User: What surface does this minibinder cover on its target, the MaoC-like domain-containing protein from Diacronema lutheri?

Target: MAVQIARRLPAVLSVGDVALASRILRAEDVRAFGELASDFNPLHFDAEFAARSRFGRPVVHGMLYATIFNAIIAVSLPGAVHVSQAFEFRLPVFVGDEITARLEVRSVVQAHRLVSFAESCVNQRGEEVLTGSASLMAPRRFLRPLKERGV

Starting binder: MDSQGIVERIGPDRFRVELQAFDISFDEEDEDDDDNLAGANVYFTSQIFEVEAPGVSLAAMKARAKEMAEEFRAAVERALQ

Folding the sequences together gives this model.
């Protein structure tokens, strides 16, 4: 169930900075998420129901693996607050898939303490299963150097 | 209220564009506290879309997105009146 963080965001954010993390989606993770979220949609759990869908078999909750982005933010930018999230779910994800999430800094607006990211998830076959974006307010220490001028 | 356009090239002729309008401020006591976000007054809204634009450079698309973001901000301000 652990997220494996391969690359954290740097201490001070610049446009183009990248973070990467991955998670293997297991059946117990799907069950635990369904219980936590009260999301027992048969699309995620019922093989016969899912077989009648365009997916053919039960799919992992998109909102479950999207939490990998939050794990990266929690470690890299403690105190940051999400202002907006947008996701487009491109392909189904199944139990056993390894999902790698990528955050890339696209904008920093220091006057508003606002940082915006491009977001994506790919599976173990290199297929993009999710694209999106996030905008966060971040403590100012992450948005400008703590060092004084001339040092 | 401020705006920005954020552009990502996602294919040879394809771009993802995000138009943002926002107004984020802090009370005077909170403005000097680099770590405290609790006092923020936040308005943020955005529009995201993908376009095919054959022959358009990333720089040209960024210029277009900046203009579109300003138009978006203006429309949002009219809606809030």
């Amino acid at each position: 169930m652990a997220v494996q963080i391969a690359r954290r965001l740097p201490a001070v954010l610049s446009v183009g900075d990248v973070a990467l993390a991955s998670r293997i989606l297991r059946a117990e993770d799907v069950r635990a998420f369904g219980e936590l979220a009260s999301d027992f949609n048969p699309l995620h759990f019922d093989a016969e129901f899912a077989a009648r869908s365009r997916f053919g078999r039960p799919v992992v909750h998109g909102m479950l693996y999207a939490t990998i982005f939050n794990a990266i933010i929690a470690v890299s930018l403690p105190g940051a607050v999400h202002v907006s999230q947008a996701f487009e779910f491109r392909l189904p994800v199944f139990v056993g898939d390894e999902i790698t999430a990528r955050l890339e800094v696209r904008s920093v607006v220091q006057a508003h303490r606002l940082v915006s990211f491009a977001e994506s998830c790919v599976n173990q076959r290199g297929e993009e299963v999710l694209t999106g974006s996030a905008s966060l307010m971040a403590p100012r220490r992450f948005l400008r150097p703590l060092k004084e001028r001339g040092v | 209220m401020d705006s920005q356009g954020i552009v990502e090239r996602i294919g040879p002729d394809r771009f993802r564009v995000e138009l943002q309008a926002f107004d984020i401020s802090f009370d005077e006591e909170d403005e000097d506290d680099d770590d405290n976000l609790a006092g923020a007054n936040v308005y943020f809204t955005s529009q995201i879309f993908e376009v095919e634009a054959p022959g358009v450079s990333l720089a040209a698309m960024k210029a277009r997105a900046k203009e579109m973001a300003e138009e978006f901000r203006a429309a949002v301000e009219r809606a809030l009146q």

Expert: It covers the face of several strands and the adjoining loops and helices, where nonpolar side chains lie among serines and arginines. Every structure and outcome here comes from computational prediction, with no measurement of binding. Mutation positions always refer to the binder.

User: What happens with D to F at position 34 and F to L at position 44?

Expert: Predicted affinity is lower, so the start remains the running best. In the binder's loop, D34 forms salt bridges with target R140 and R144, which phenylalanine cannot replace. On the third strand, leucine keeps the contacts of F44 with target V83 and L114 but loses S84 and S135.

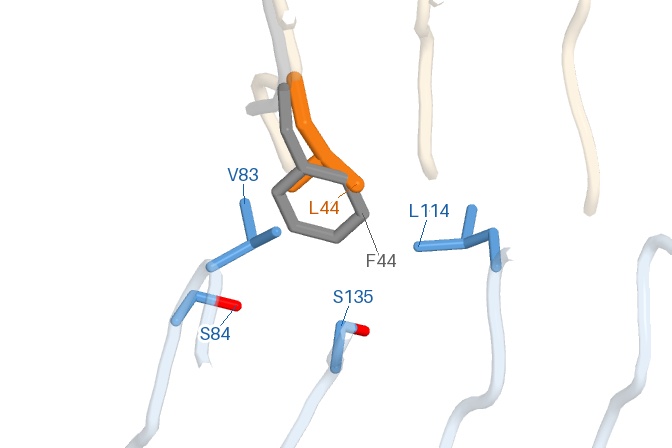
F to L at position 44, with the old side chain gray, the new one orange, and target V83, S84, L114 and S135 blue. Throughout, dashed lines are the polar contacts of just the one model drawn; only those that persist from model to model count as bonds in the text.

User: And E to Y at position 18 with I to F at position 24?

Expert: This mutant has far lower predicted affinity and cannot be placed reliably on the target. On the binder's second strand, E18 originally hydrogen-bonds to target S133, while I24 rests against target H112, L114 and M137. The rings may be too bulky.

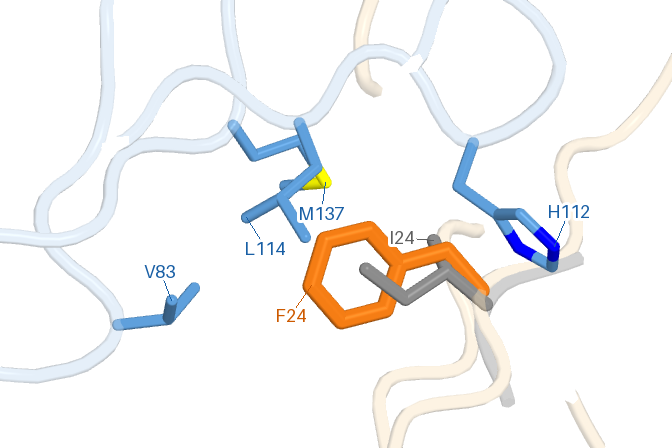
I to F at position 24, with target V83, H112, L114 and M137.

User: What about E to D at position 8 and F to L at position 44?

Expert: Predicted affinity is about the same, and neither mutation is kept. Position 8, on the first strand, trades packing against target R106 for a salt bridge with it. Leucine again loses target S84 and S135, apparently a tolerable loss here, which hints that removing binder D34 matters in the first mutant.

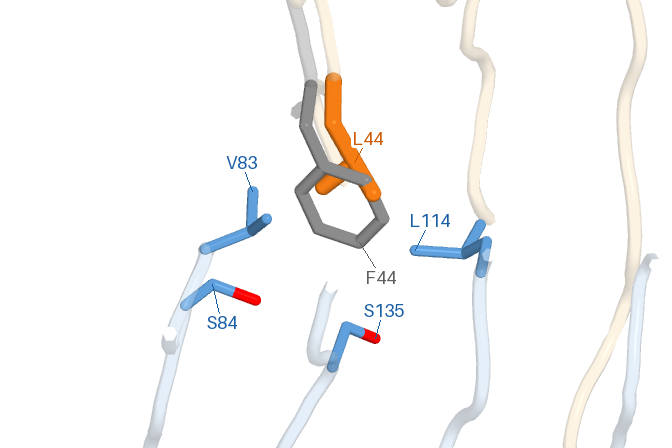
F to L at position 44, with target V83, S84, L114 and S135.

User: How about D to A at position 32 and N to D at position 36?

Expert: There is little change in predicted affinity, so the start stays. Loop position 32 has no lasting contact either way. Binder D36 gains a backbone hydrogen bond to target R113, which the asparagine only grazes, without evident benefit.

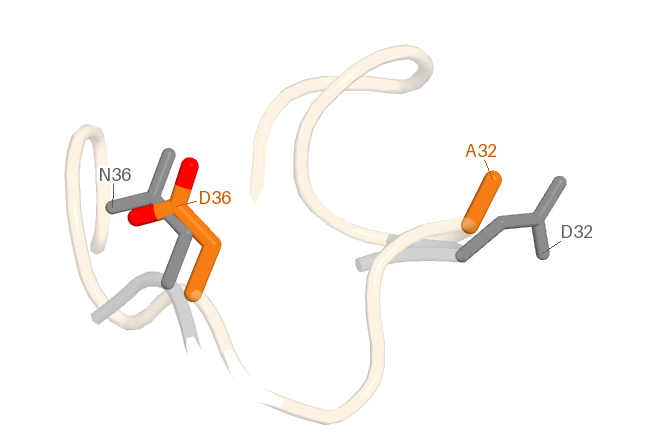
D to A at position 32 and N to D at position 36, with no target residue near enough to draw.

User: What do I to W at position 24 and D to T at position 34 do?

Expert: They lower predicted affinity. Tryptophan keeps the same target neighbors as isoleucine, but threonine loses the salt bridges to target R140 and R144, and binder E31 also lets go of R140. Poorer charge pairing is a plausible cause, though tryptophan's bulk may contribute.

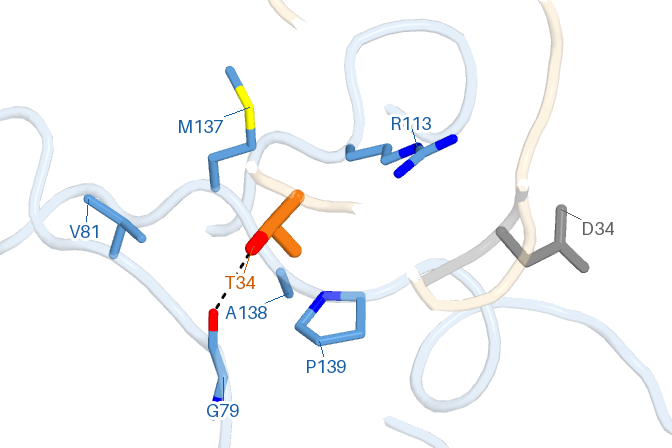
D to T at position 34, with the old binder overlaid on the new pose near target R113, M137 and P139.

User: And R to Q at position 16 with F to A at position 26?

Expert: Predicted affinity is lower again. Position 16, on the second strand, goes from no stable contact to brushing target G132. In the loop, F26 lies against target R113 and M137, while alanine scarcely reaches R113. Binder E31 and D33 also lose contacts, so the ring may help position the loop.

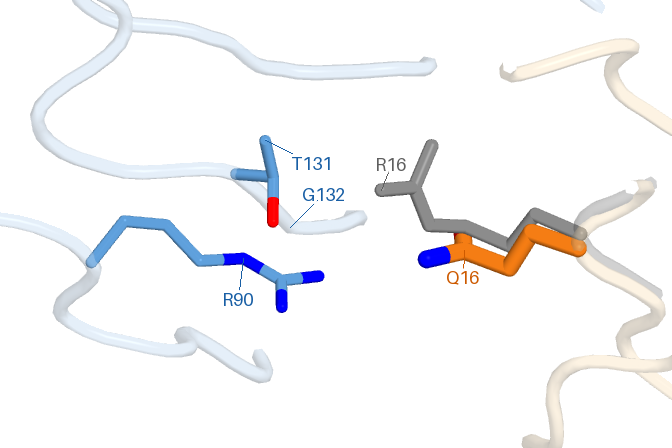
R to Q at position 16, with target R90, T131 and G132.

User: What about D to E at position 33 and N to D at position 36?

Expert: Predicted affinity is higher, and this mutant becomes the running best. The contacts do not explain why: position 33 loses its backbone hydrogen bond to target R113, and position 36 only skims that arginine before and after.

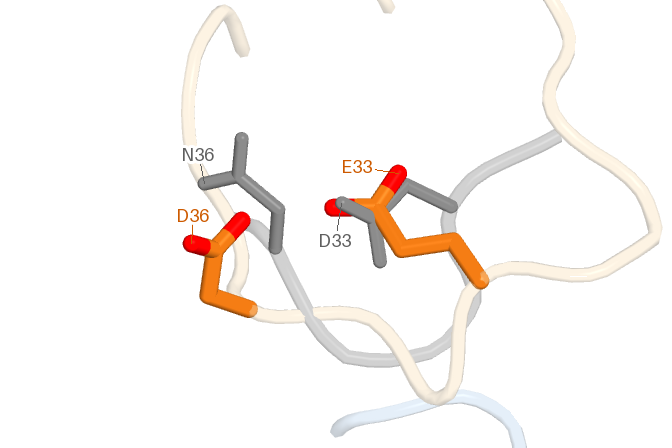
D to E at position 33 and N to D at position 36, with no target residue near enough to draw.

User: How does E to I at position 18 fare with V to Q at position 42?

Expert: Against the new running best, predicted affinity is far lower. Isoleucine cannot keep the hydrogen bond to target S133, and binder R16 loses the one it now makes there too. On the third strand, Q42 retains target M137 and adds V83, but its polar amide may suit those nonpolar neighbors poorly.

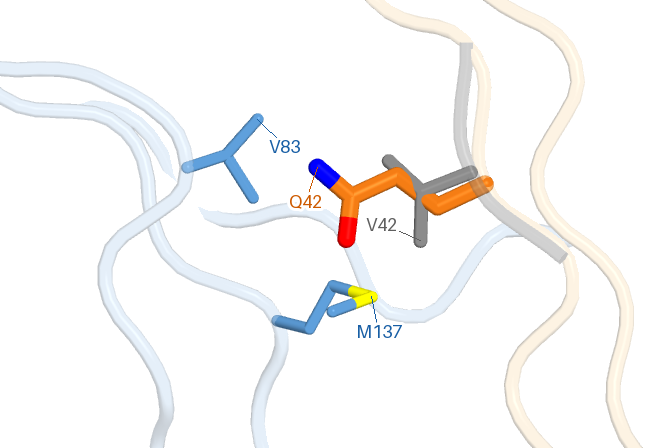
V to Q at position 42, with target V83 and M137.

User: And I to R at position 6 with L to Y at position 37?

Expert: The pair gives much lower predicted affinity and no dependable binding pose. In the running best, I6 lies along target R106 and S107, and L37 nestles among target V81, M137, A138 and P139. Arginine might be repelled by R106, and tyrosine might crowd the leucine's niche.

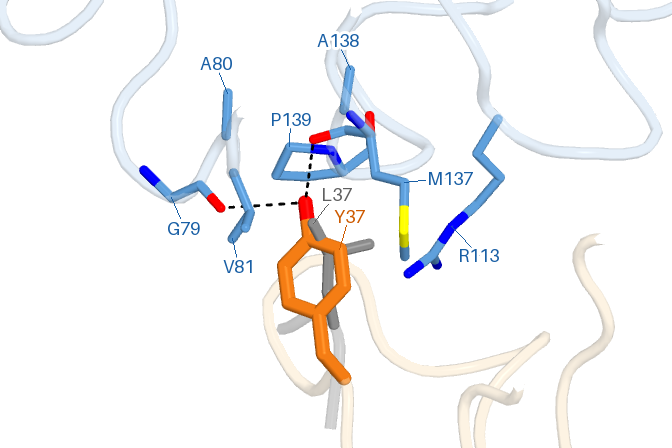
L to Y at position 37, with target V81, M137, A138 and P139.

User: What comes of F to Y at position 26 and E to N at position 50?

Expert: Predicted affinity is higher, and both mutations enter the running best. Binder F26 contacts only target R113 at this stage, whereas tyrosine also reaches H112 and M137 and hydrogen-bonds to the H112 backbone, presumably through its hydroxyl. That may outweigh the salt bridge to target R90 lost at position 50, on the third strand.

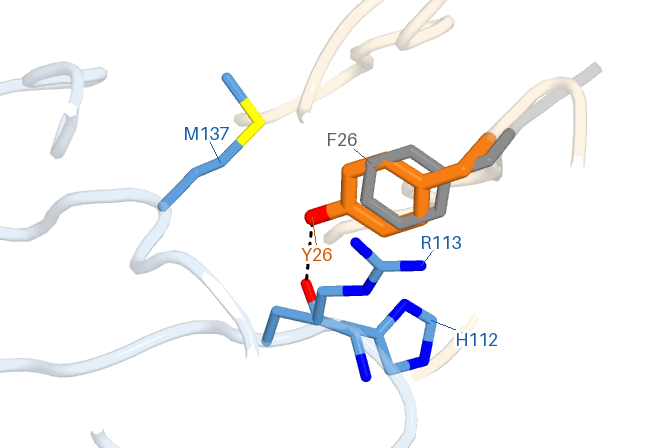
F to Y at position 26, with target H112, R113 and M137.

User: What about N to E at position 50 and A to D at position 60?

Expert: Predicted affinity holds roughly level, and neither is kept. Binder E50 regains the salt bridge to target R90 but sits near the negative target E88, so attraction and repulsion may offset each other. Position 60, in the helix, has no steady contact either way.

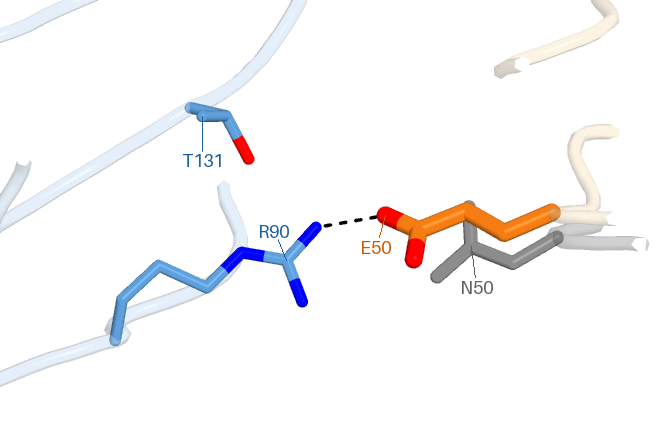
N to E at position 50, with target R90 and T131.

User: And Y to D at position 26 with D to A at position 35?

Expert: Here predicted affinity is far lower. Binder D26 forms a salt bridge with target R113 but gives up the tyrosine's packing and hydrogen bond. Alanine removes the salt bridge and hydrogen bond from binder D35 to target R141. The new charge pair seems a poor substitute for these loop anchors.

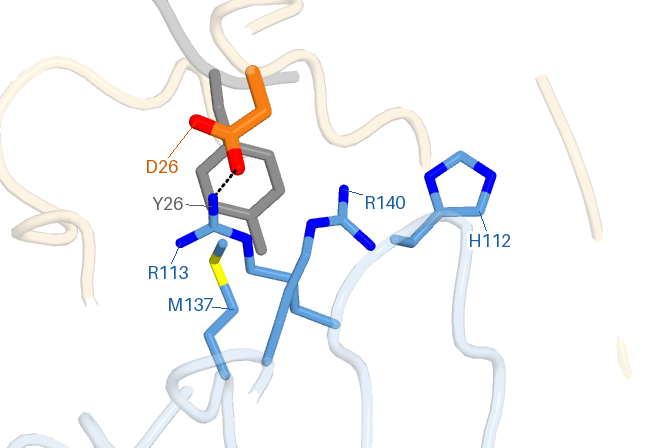
Y to D at position 26, with target H112, R113, M137 and R140.

User: How about E to Q at position 18 and F to L at position 44?

Expert: This mutant's predicted affinity is much lower. Glutamine still hydrogen-bonds to target S133, and leucine sheds target S84 and S135 as before, which hardly explains so large a drop. Indirect effects may matter, since binder R16 loses target S133 and binder Y26 loses packing against target H112 and M137.

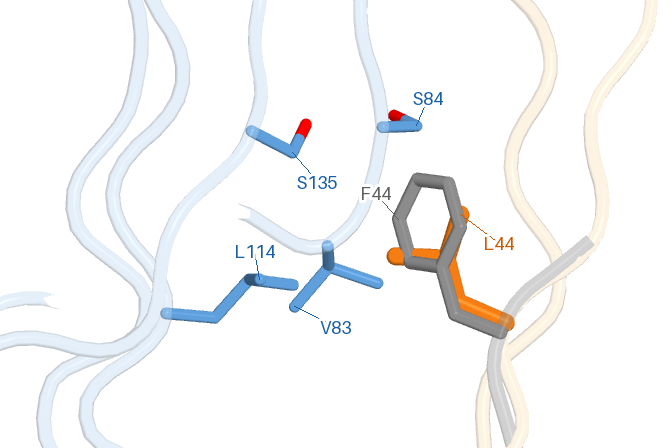
F to L at position 44, with target V83, S84, L114 and S135.

User: What do Q to T at position 4 and Y to F at position 26 do?

Expert: They leave predicted affinity lower. On the first strand, the shorter threonine loses the hydrogen bond from Q4 to target S107. Phenylalanine keeps target R113 but loses H112 and M137, consistent with a useful tyrosine hydroxyl, although either mutation could be responsible.

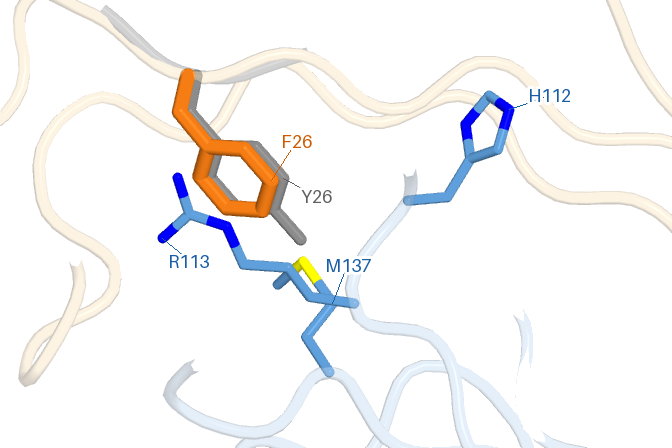
Y to F at position 26, with target H112, R113 and M137.

User: And E to L at position 8 with D to Q at position 30?

Expert: Predicted affinity is essentially unchanged, and the running best stands. Leucine exchanges a salt bridge with target R106 for nonpolar contact with target A118, perhaps an even trade. Loop position 30 loses only a glancing contact with target R140.

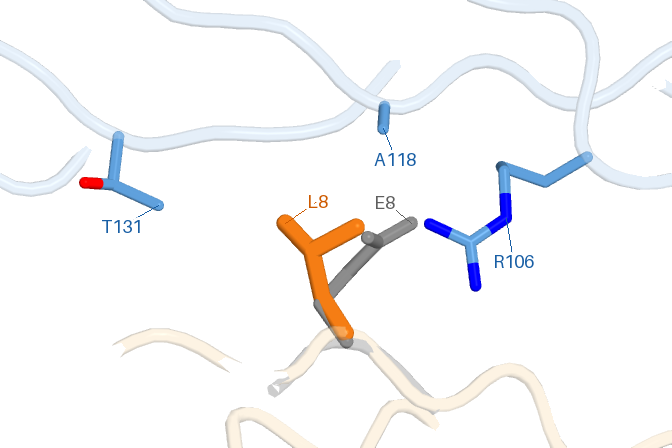
E to L at position 8, with target R106, A118 and T131.

User: What about E to T at position 8 and N to E at position 50?

Expert: Higher predicted affinity makes this the running best. Threonine stays against target R106, replacing the salt bridge with a hydrogen bond, and binder V7 adds a backbone hydrogen bond there. Binder E50 pairs with target R90 again. Its earlier return brings no gain, which suggests a role for threonine without isolating it.

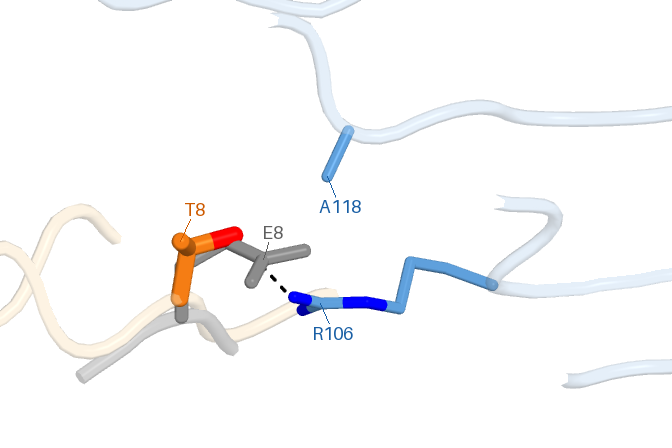
E to T at position 8, with target R106 and A118.

User: How does R to F at position 16 fare with F to Y at position 22?

Expert: Predicted affinity is far lower. Binder R16 now has a salt bridge to target E88 and a hydrogen bond to S133, and phenylalanine keeps only its contact with G132. On the same strand, F22 sits against target V109, H112 and L114. Tyrosine loses V109, possibly because the hydroxyl shifts the ring.

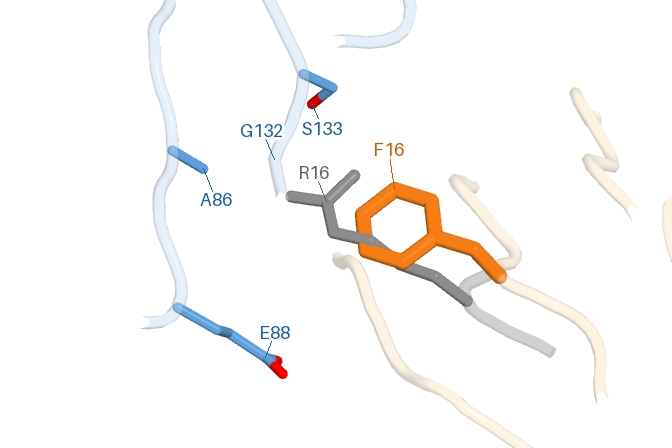
R to F at position 16, with target A86, E88, G132 and S133.

User: And F to Q at position 22 with L to V at position 37?

Expert: The result is much lower predicted affinity. Glutamine keeps target L114 but loses V109 and H112, while valine retains the leucine's partners and adds target A138. Loss of the ring is the likelier cause, though the smaller valine may also fit less snugly.

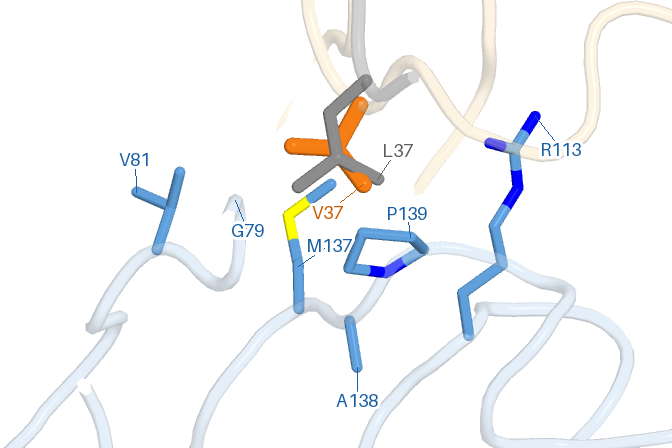
L to V at position 37, with target V81, M137, A138 and P139.

User: Which design is best overall?

Expert: It carries E to T at position 8, F to Y at position 26, D to E at position 33 and N to D at position 36, with position 50 back at E. Its predicted affinity is far higher than the start's, and its interface is modelled with confidence.

Final binder: MDSQGIVTRIGPDRFRVELQAFDISYDEEDEDEDDDLAGANVYFTSQIFEVEAPGVSLAAMKARAKEMAEEFRAAVERALQ

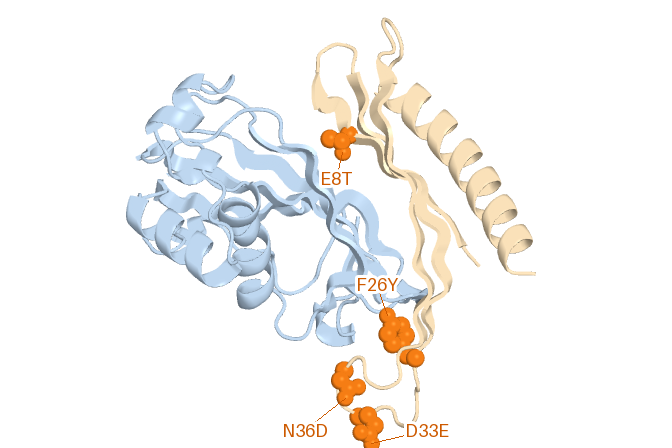
The final complex, with the target pale blue, the binder pale orange and side chains that differ from the start as orange spheres.

User: What does this target want from a binder?

Expert: The predictions favor a nonpolar center, with binder F22, I24, L37, V42 and F44 covering target V81, V83, V109, L114 and M137. At position 26 they favor tyrosine, which both packs and hydrogen-bonds to the target H112 backbone.

Around that center, they favor hydrogen bonds from binder Q4, E18 and Q20 to target serines, T8 against target R106, and R16 reaching target E88 and S133. The loop appears to benefit from aspartates at positions 34 and 35, near the target's arginines, while positions 30, 32, 50 and 60 look tolerant.

Because the mutations come in pairs, these preferences are inferences. The predictions argue against larger rings at 24, shrinking or enlarging L37, adding polarity at 22 or 42, removing the ring at 26, and taking the charge from 16, 18, 34 or 35.